A phenylalanine on a strand of the DUF6881 domain-containing protein from Pseudomonadota forms part of a hydrophobic patch, with glutamates and a proline-containing loop nearby. A nanobody (VHH) is modeled against this site, mainly through CDR2 and CDR3. All structures here are computed, and every effect on binding is a prediction drawn from them, not a measurement.

Target sequence: MIAIDVAWKHAFDTEPVRLVSVLDRDRYEVRKLEFFRDGRVGFADETRSSQGTALGTVPVPSLVEINEDPEFDAQETTLEMFDTLWSCHVAPIDNLDQA

Starting nanobody: QVQLVESGGGLVQPGGSLRLSCAASGFTTFSDEFKLMGWFRQAPGQGLEAVAAIYTRSGNTYYADSVKGRFTISRDNSKNTLYLQMNSLRAEDTAVYYCAALRHILLTDPSSFDYWGQGTLVTVSS

Predicted complex (target, then binder):
């Protein structure tokens, strides 16, 4: 699995300005965080999601293809960095399910 | 005003073939307006399923596992038309098929697609 961190330049209030995702070997999203202009953070994984955020249903294109669009600035990041961001914004599911 | 119009649905026997078309209008070219186009389907009593998609600039394609090897997505930019060739059809392929288009490369969940057609019914039965 790999992690990507994508900045998206736009003027919409309803779309994320930053997307941070974990991709499987086939480049499907398995976890994602969406950061919005107003500071709201959406999340999704294979079992749950916040309202308004969902995993994509097609593979994410290569970083080169993403970066050909001037609205986007995509880079690879680490799974460790993703897990840190995730833990900051998403309550642990195992604790909630076992309570 | 962007419009997507599906056609080519109908009744077909198992093992048969159909070709769906999605005519797009209200813009200059596919690759300038849409970054991703695709086909979704909804069977009776089920949710919406992504069937096939094509990234318009690169031409890279995606297929659901259930249709790989049987369905082919393609496009004709001179006609502003997206196609789905469906071969070796099975009863479980029965659904309303929708064409959809996305203006931005990374928001590929169904609720993020910007434009949708009205759908065309495909029925596979003996």
């Amino acid at each position: 699995m790999i992690a990507i961190d994508v900045a998206w330049k736009h003027a919409f209030d309803t779309e994320p300005v930053r997307l941070v995702s974990v991709l499987d070997r086939d480049r499907y999203e398995v976890r994602k965080l969406e950061f919005f202009r107003d500071g709201r953070v959406g999340f999704a994984d294979e079992t749950r999601s916040s309202q308004g955020t969902a995993l994509g249903t097609v593979p994410v294109p290569s970083l080169v293809e993403i970066n050909e669009d001037p609205e986007f600035d995509a880079q690879e990041t680490t799974l460790e960095m993703f897990d840190t961001l995730w833990s900051c914004h998403v309550a642990p599911i195992d604790n909630l399910d076992q309570a | 005003q962007v419009q997507l119009v599906e056609s080519g649905g109908g009744l077909v026997q198992p093992g048969g073939s159909l070709r769906l078309s999605c005519a797009a209008s209200g813009f200059t070219t596919f690759s300038d307006e849409f970054k991703l186009m695709g086909w979704f389907r909804q069977a009776p009593g089920q949710g919406l399923e992504a069937v096939a998609a094509i990234y318009t600039r690169s031409g890279n394609t995606y297929y659901a596992d259930s249709v790989k090897g049987r369905f082919t997505i393609s496009r004709d930019n001179s006609k502003n038309t997206l196609y789905l060739q469906m071969n070796s059809l099975r009863a479980e392929d029965t659904a309303v098929y929708y064409c959809a288009a996305l203006r931005h490369i990374l928001l590929t969940d169904p609720s993020s697609f910007d434009y949708w057609g009205q759908g065309t019914l495909v029925t596979v039965s003996s």

Numbering is sequential along each chain, not an antibody scheme, and residues are the nanobody's unless assigned to the target. Each round modifies the reference, the best design so far.

Round 1 makes T108K in CDR3, where the threonine hydrogen-bonds with target T57 and rests on target V58. Predicted binding is weaker, and the variant cannot be placed reliably. A long, charged side chain probably fits poorly so close to this loop.

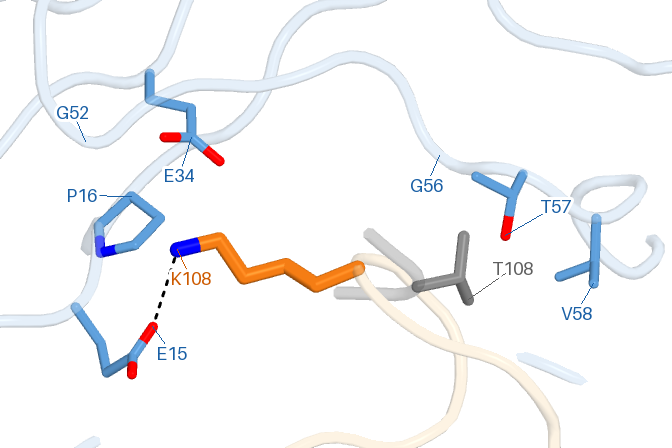
T108K near target T57 and V58, with the old side chain gray, the new one orange and target residues blue. Dashes in these pictures mark polar contacts in a single prediction; the description keeps to bonds found in a majority of the models.

Round 2 makes S111G at a CDR3 position with no steady target contact. The change is predicted to be tolerated, without gain, and is not kept. Glycine is likewise unengaged, consistent with a position outside the interface.

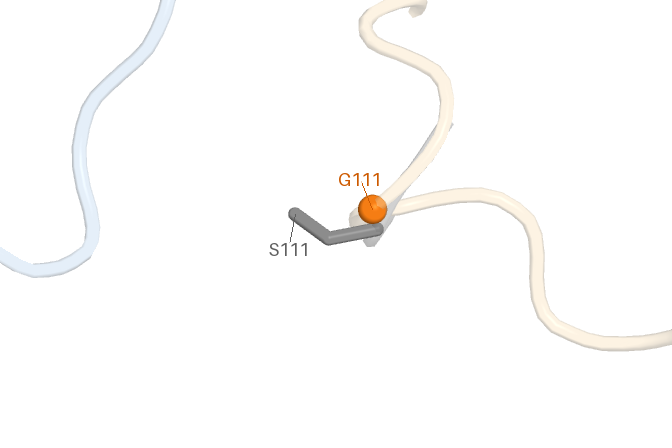
S111G, with no target residue near enough to draw.

Round 3 combines S58L in CDR2 with I105F in CDR3. S58 hydrogen-bonds to target E65, while I105 lies against target P61, E65 and F72. The pair underperforms in silico. Its pose is uncertain, and either the loss of a hydroxyl or crowding by the ring could be responsible.

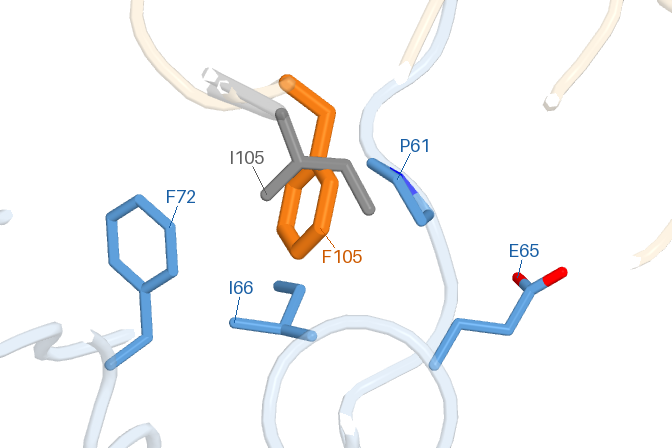
I105F among target P61, E65, I66 and F72.

Round 4 pairs S58G with D109K, replacing the serine bonded to target E65 and a CDR3 aspartate that touches target A54. The calculation disfavors the variant and gives no dependable arrangement. Removing the hydrogen bond or reversing the charge may be costly, but the two cannot be separated.

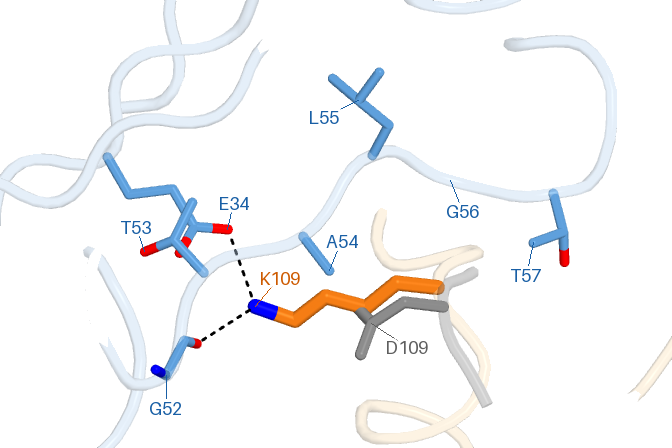
D109K near target E34 and the stretch from G52 to T57.

Round 5 makes Y55S in CDR2. The tyrosine packs against target V58 and P61 and hydrogen-bonds to the backbone of target P59. This change is predicted to be damaging. No clear pose emerges, and serine is presumably too short to replace the ring or reach that backbone.

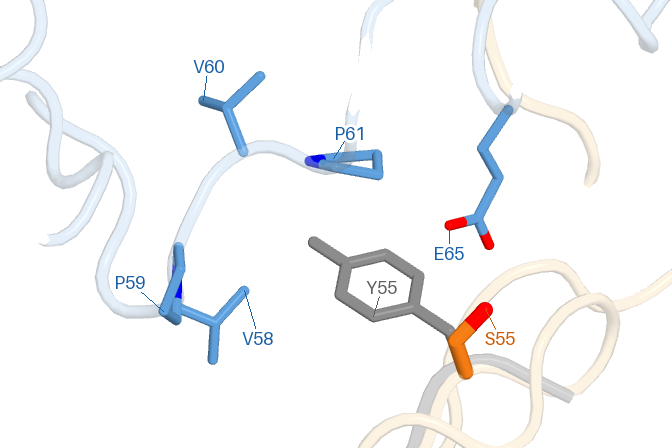
Y55S laid onto the earlier design's pose, beside target V58, P59 and P61.

Round 6 introduces R57K and I105R. In CDR2, R57 forms a salt bridge with target E68 and bonds to the backbone of target E65; I105 contacts target P61, E65 and F72. The variant is predicted to bind more weakly. Its placement is unresolved, though a charge on the hydrophobic patch is a plausible liability, as is lysine's shorter reach.

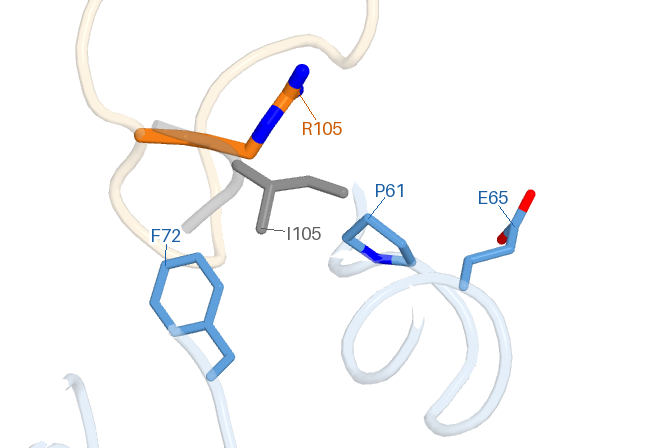
I105R beside target P61, E65 and F72.

Round 7 makes N60K, at a CDR2 asparagine that only grazes target E65, and I105L, at the isoleucine against target P61, E65 and F72. Predicted binding is stronger, and both changes enter the reference. K60 forms a salt bridge with target E65, and L105 exchanges that glutamate for target I66 while keeping its other partners. Y62 loses its packing on target V58. Charge pairing and a better hydrophobic match may both contribute.

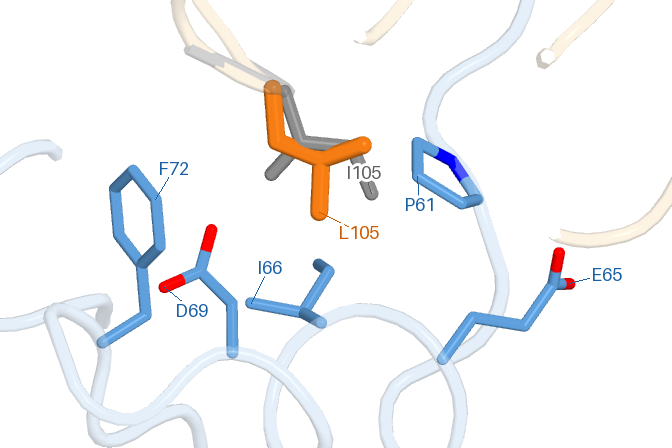
I105L among target P61, E65, I66 and F72.

Round 8 makes L107R in CDR3, where leucine rests on target W8 and P16. The variant is predicted to bind far more tightly and becomes the reference. R107 forms salt bridges with target E15 and E34, packs against target P16 and L19, and hydrogen-bonds to the backbone of target G52. Y55 also picks up packing on target V58. Arginine seems to retain nonpolar contact through its stem while satisfying acids that leucine cannot, outweighing the nearby positive charge of target K32.

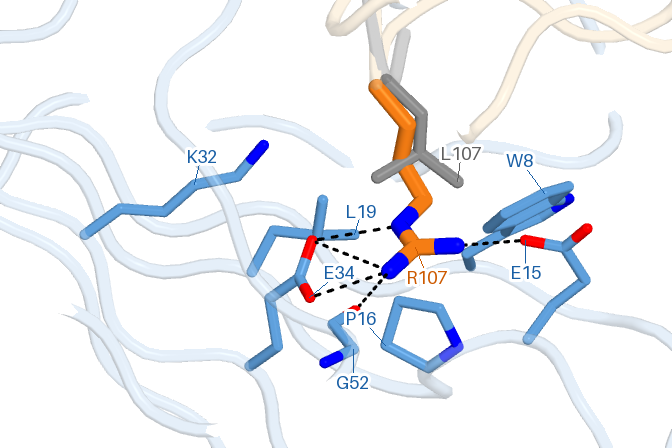
L107R among target W8, E15, P16, L19, K32, E34 and G52.

Round 9 combines T29I in CDR1 with F113Y in CDR3, neither position being in steady contact with the target. The pair outperforms the reference in silico and is carried forward. The new residues remain unengaged, and T108 loses its backbone-to-backbone bond with target T57, so the contacts do not explain the gain.

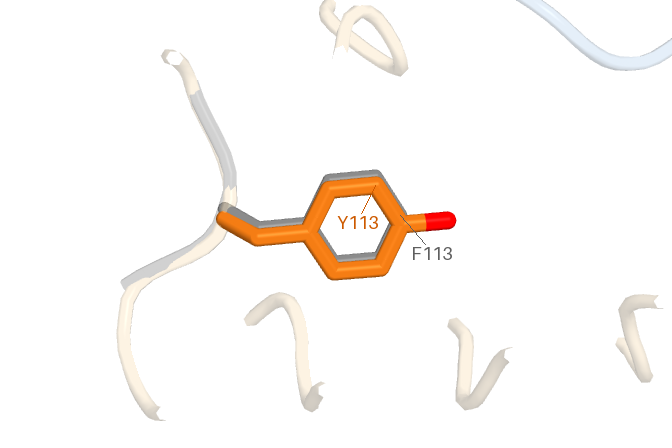
F113Y, with no target residue within drawing range.

Round 10 applies T108K to the current reference, whose threonine still hydrogen-bonds with target T57 and touches target V58. Predicted binding is much weaker. Again no trustworthy pose results, suggesting that lysine suits this position poorly in either background.

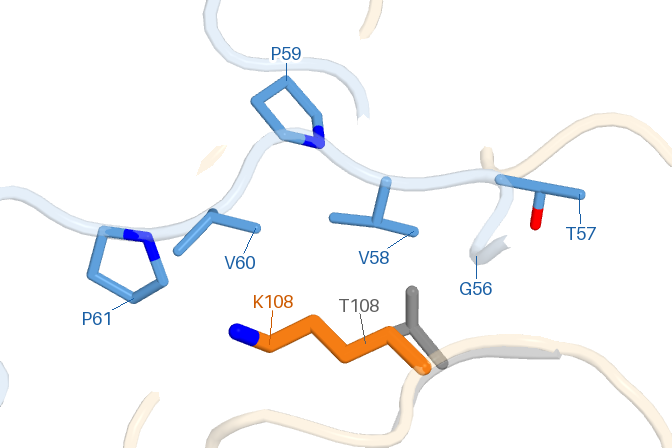
T108K beside the target loop from G56 to P61.

Round 11 makes L105P at the leucine lying on target P61, I66 and F72. The change is disfavored by the calculation. Proline reaches only target F72, so it probably covers too little of the patch, and it may also constrain CDR3.

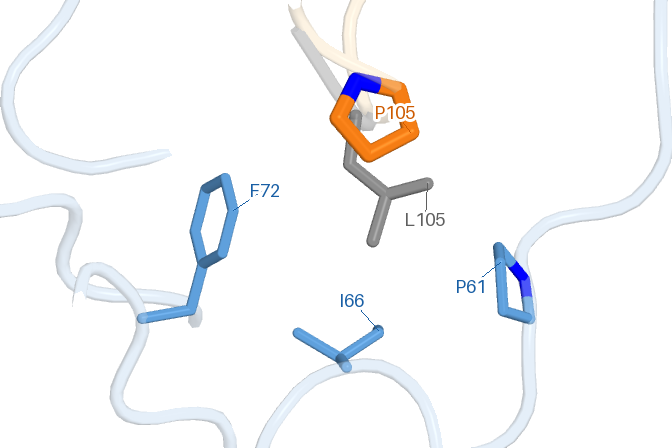
L105P facing target P61, I66 and F72.

Round 12 introduces Y55I and R107K. Y55 engages target V58, P59 and P61, while R107 bridges target E15 and E34. The variant underperforms by a wide margin in silico. I55 has no steady contact, K107 keeps the salt bridge to target E34 but not E15, and L105 loses target I66 and F72. The penalty probably reflects these losses together.

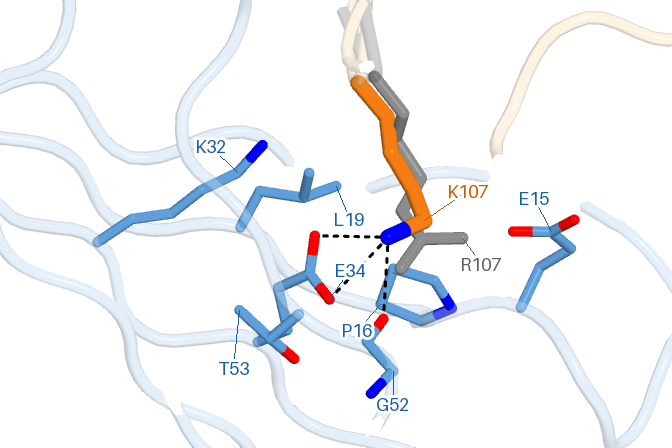
R107K near target E15, P16, E34 and G52.

Round 13 makes F30S in CDR1 and L102N in CDR3, replacing residues that lack a consistent target partner. The combination is predicted to be advantageous and becomes the reference. Neither new residue makes steady contact, but H104 now packs against and hydrogen-bonds to target E15. An indirect adjustment of CDR3 is possible, although it cannot be assigned to either change.

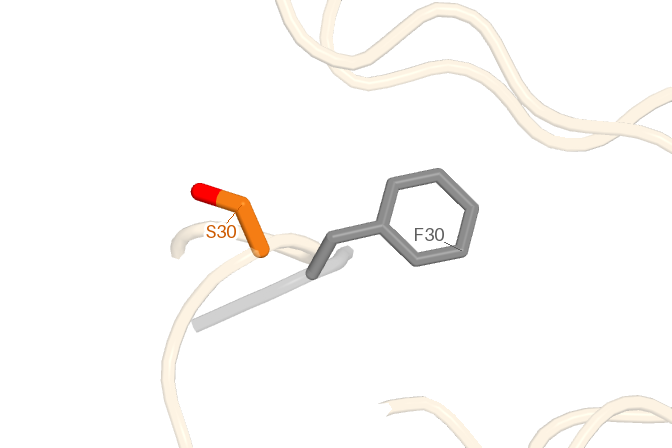
F30S, with no target residue close enough to show.

Round 14 pairs Y55H with R107A, replacing the tyrosine on target V58, P59 and P61 and the arginine between target E15 and E34. The variant is predicted to bind far more weakly. H55 retains only target P61, A107 merely brushes target K32 and E34, and L106 loses a backbone hydrogen bond to target K32. New contacts of K35, R57 and R103 with target E71, D69 and F12, respectively, apparently fail to compensate.

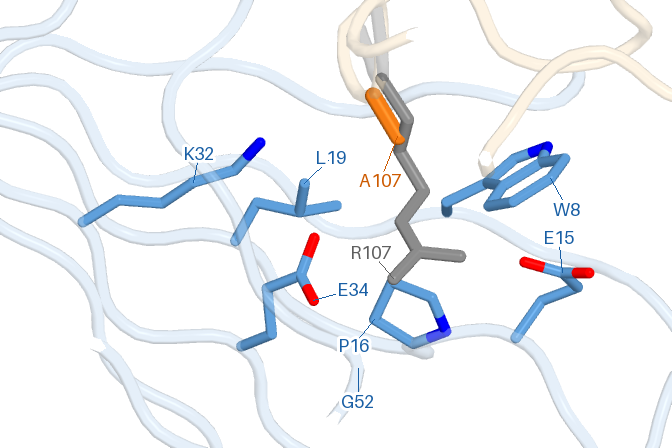
R107A among target E15, P16, K32 and E34.

Round 15 makes Y62L in CDR2 and L106K in CDR3. Y62 lies on target V58 and P59 in this reference, and the L106 side chain sits against target V6, I66 and F72. The calculation strongly disfavors the pair and settles on no reliable pose. Burying lysine among nonpolar residues is a likely cost, to which losing the aromatic ring may add.

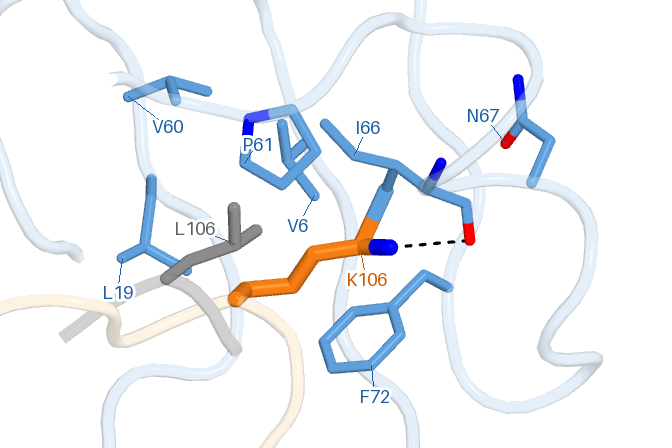
L106K among target V6, L19, I66 and F72.

Round 16 combines Y62V with T108L. The tyrosine contacts target V58 and P59, and the threonine target T57 and V58. Predicted binding is weaker. V62 keeps only target P59, whereas L108 bonds through its backbone to target T57 and packs against target V58 and V60. Packing on target T57 is gained by P110 and lost by framework A50. Reduced coverage at position 62 or the missing threonine hydroxyl could account for the decline.

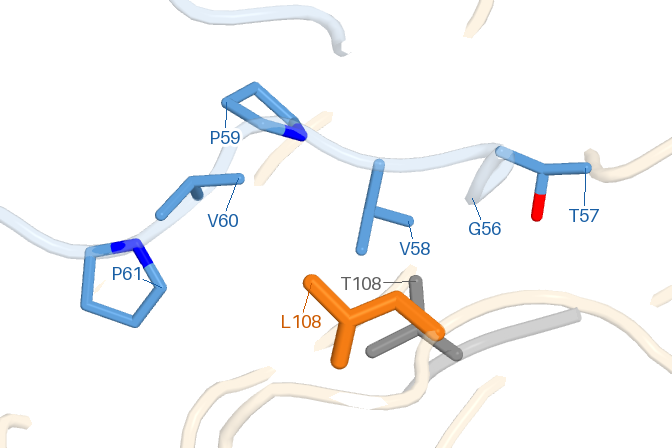
T108L beside target T57, V58 and V60.

Round 17 makes K35R, at a CDR1 lysine salt-bridged to target D69, and Y62F, at the ring on target V58 and P59. Predicted binding is essentially unchanged, and the reference stands. Both replacements reproduce the earlier contacts, suggesting that a positive charge and an aromatic ring suffice here.

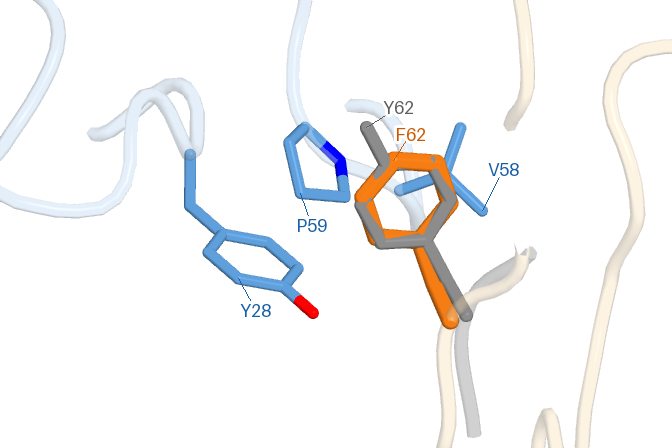
Y62F near target Y28, V58 and P59.

Round 18 introduces Y55W and L106W. Y55 engages target V58, P59 and P61, and L106 packs against target V6, I66 and F72. The pair is predicted to be severely damaging. W55 keeps the packing but loses the bond to target P59. W106 additionally reaches target L19 and V60, yet its backbone bond to target K32 disappears, as does the H104 bond to target E15. K35, R57 and Y62 gain contacts with target E71, D69 and Y28, respectively. The larger rings may shift the interface at the expense of well-placed hydrogen bonds.

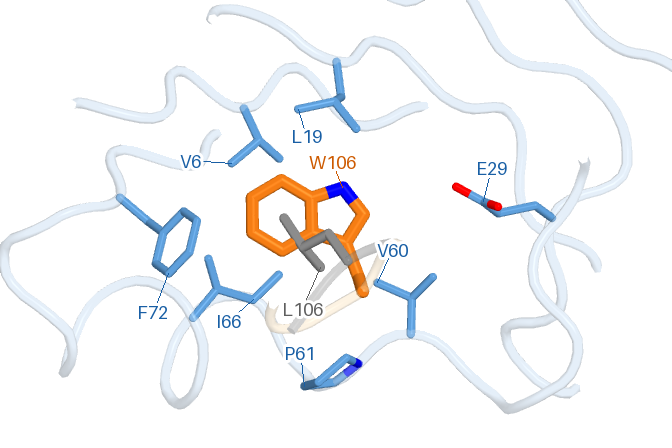
L106W among target V6, L19, V60, I66 and F72.

Round 19 makes Y55P, replacing the tyrosine that rests on target V58 and P61 and bonds to target P59. The variant underperforms in silico. P55 only skims target E65, and K60 loses its salt bridge to that glutamate. R57 gains packing on target E68, and K35 pairs with target E71, which also comes near the like-charged D32. Proline presumably cannot span the gap that tyrosine fills.

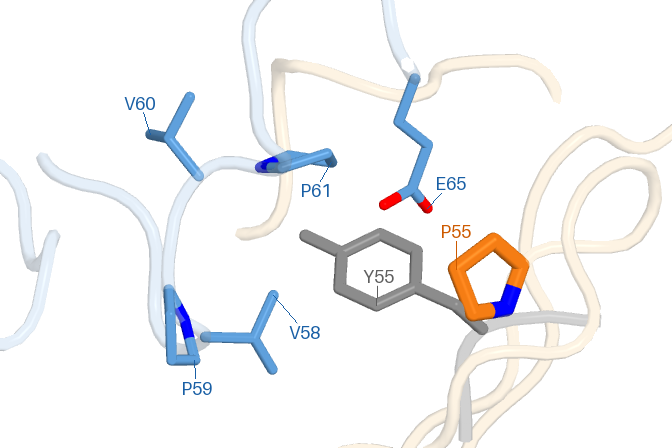
Y55P near target V58, P59, P61 and E65.

The best design is the reference established in round 13, carrying T29I, F30S, N60K, L102N, I105L, L107R and F113Y. Its interface is modeled with confidence, and it is predicted to bind far more tightly than the starting nanobody.

Final sequence: QVQLVESGGGLVQPGGSLRLSCAASGFTISSDEFKLMGWFRQAPGQGLEAVAAIYTRSGKTYYADSVKGRFTISRDNSKNTLYLQMNSLRAEDTAVYYCAANRHLLRTDPSSYDYWGQGTLVTVSS

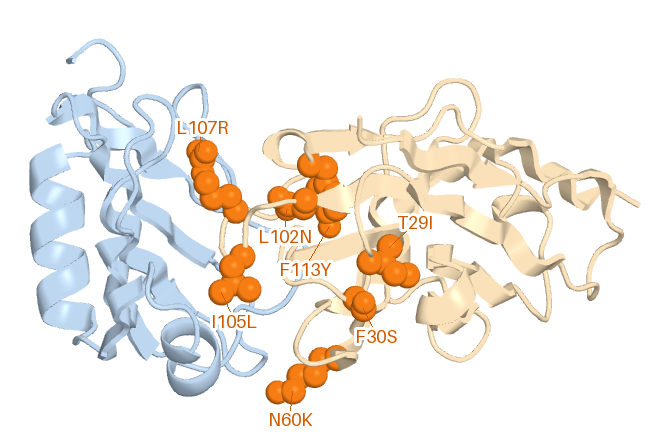
The final complex, with the target pale blue, the nanobody pale orange and side chains that differ from the start as orange spheres.

Against this target, the predictions favor a CDR3 with leucines at 105 and 106 covering target V6, P61, I66 and F72, followed by arginine at 107 reaching both target E15 and E34. That arginine is the only gain isolated to a single change. The target loop from T57 to P61 is best served by threonine at 108, tyrosine at 55 with its ring and hydroxyl, and either tyrosine or phenylalanine at 62. Around this core, positive side chains at 35, 57 and 60 meet target D69, E68 and E65, respectively, and H104 contacts target W8 and E15.

The predictions disfavor lysine at 108, proline at 105, and serine or proline at 55. Paired changes also argue, less directly, against other replacements of Y55, charged or aromatic residues at 105 and 106, aliphatic residues at 62, and shorter side chains at 107. Overall, they favor side chains matched to the site in size, charge and hydrogen bonding over ones that simply touch more of it.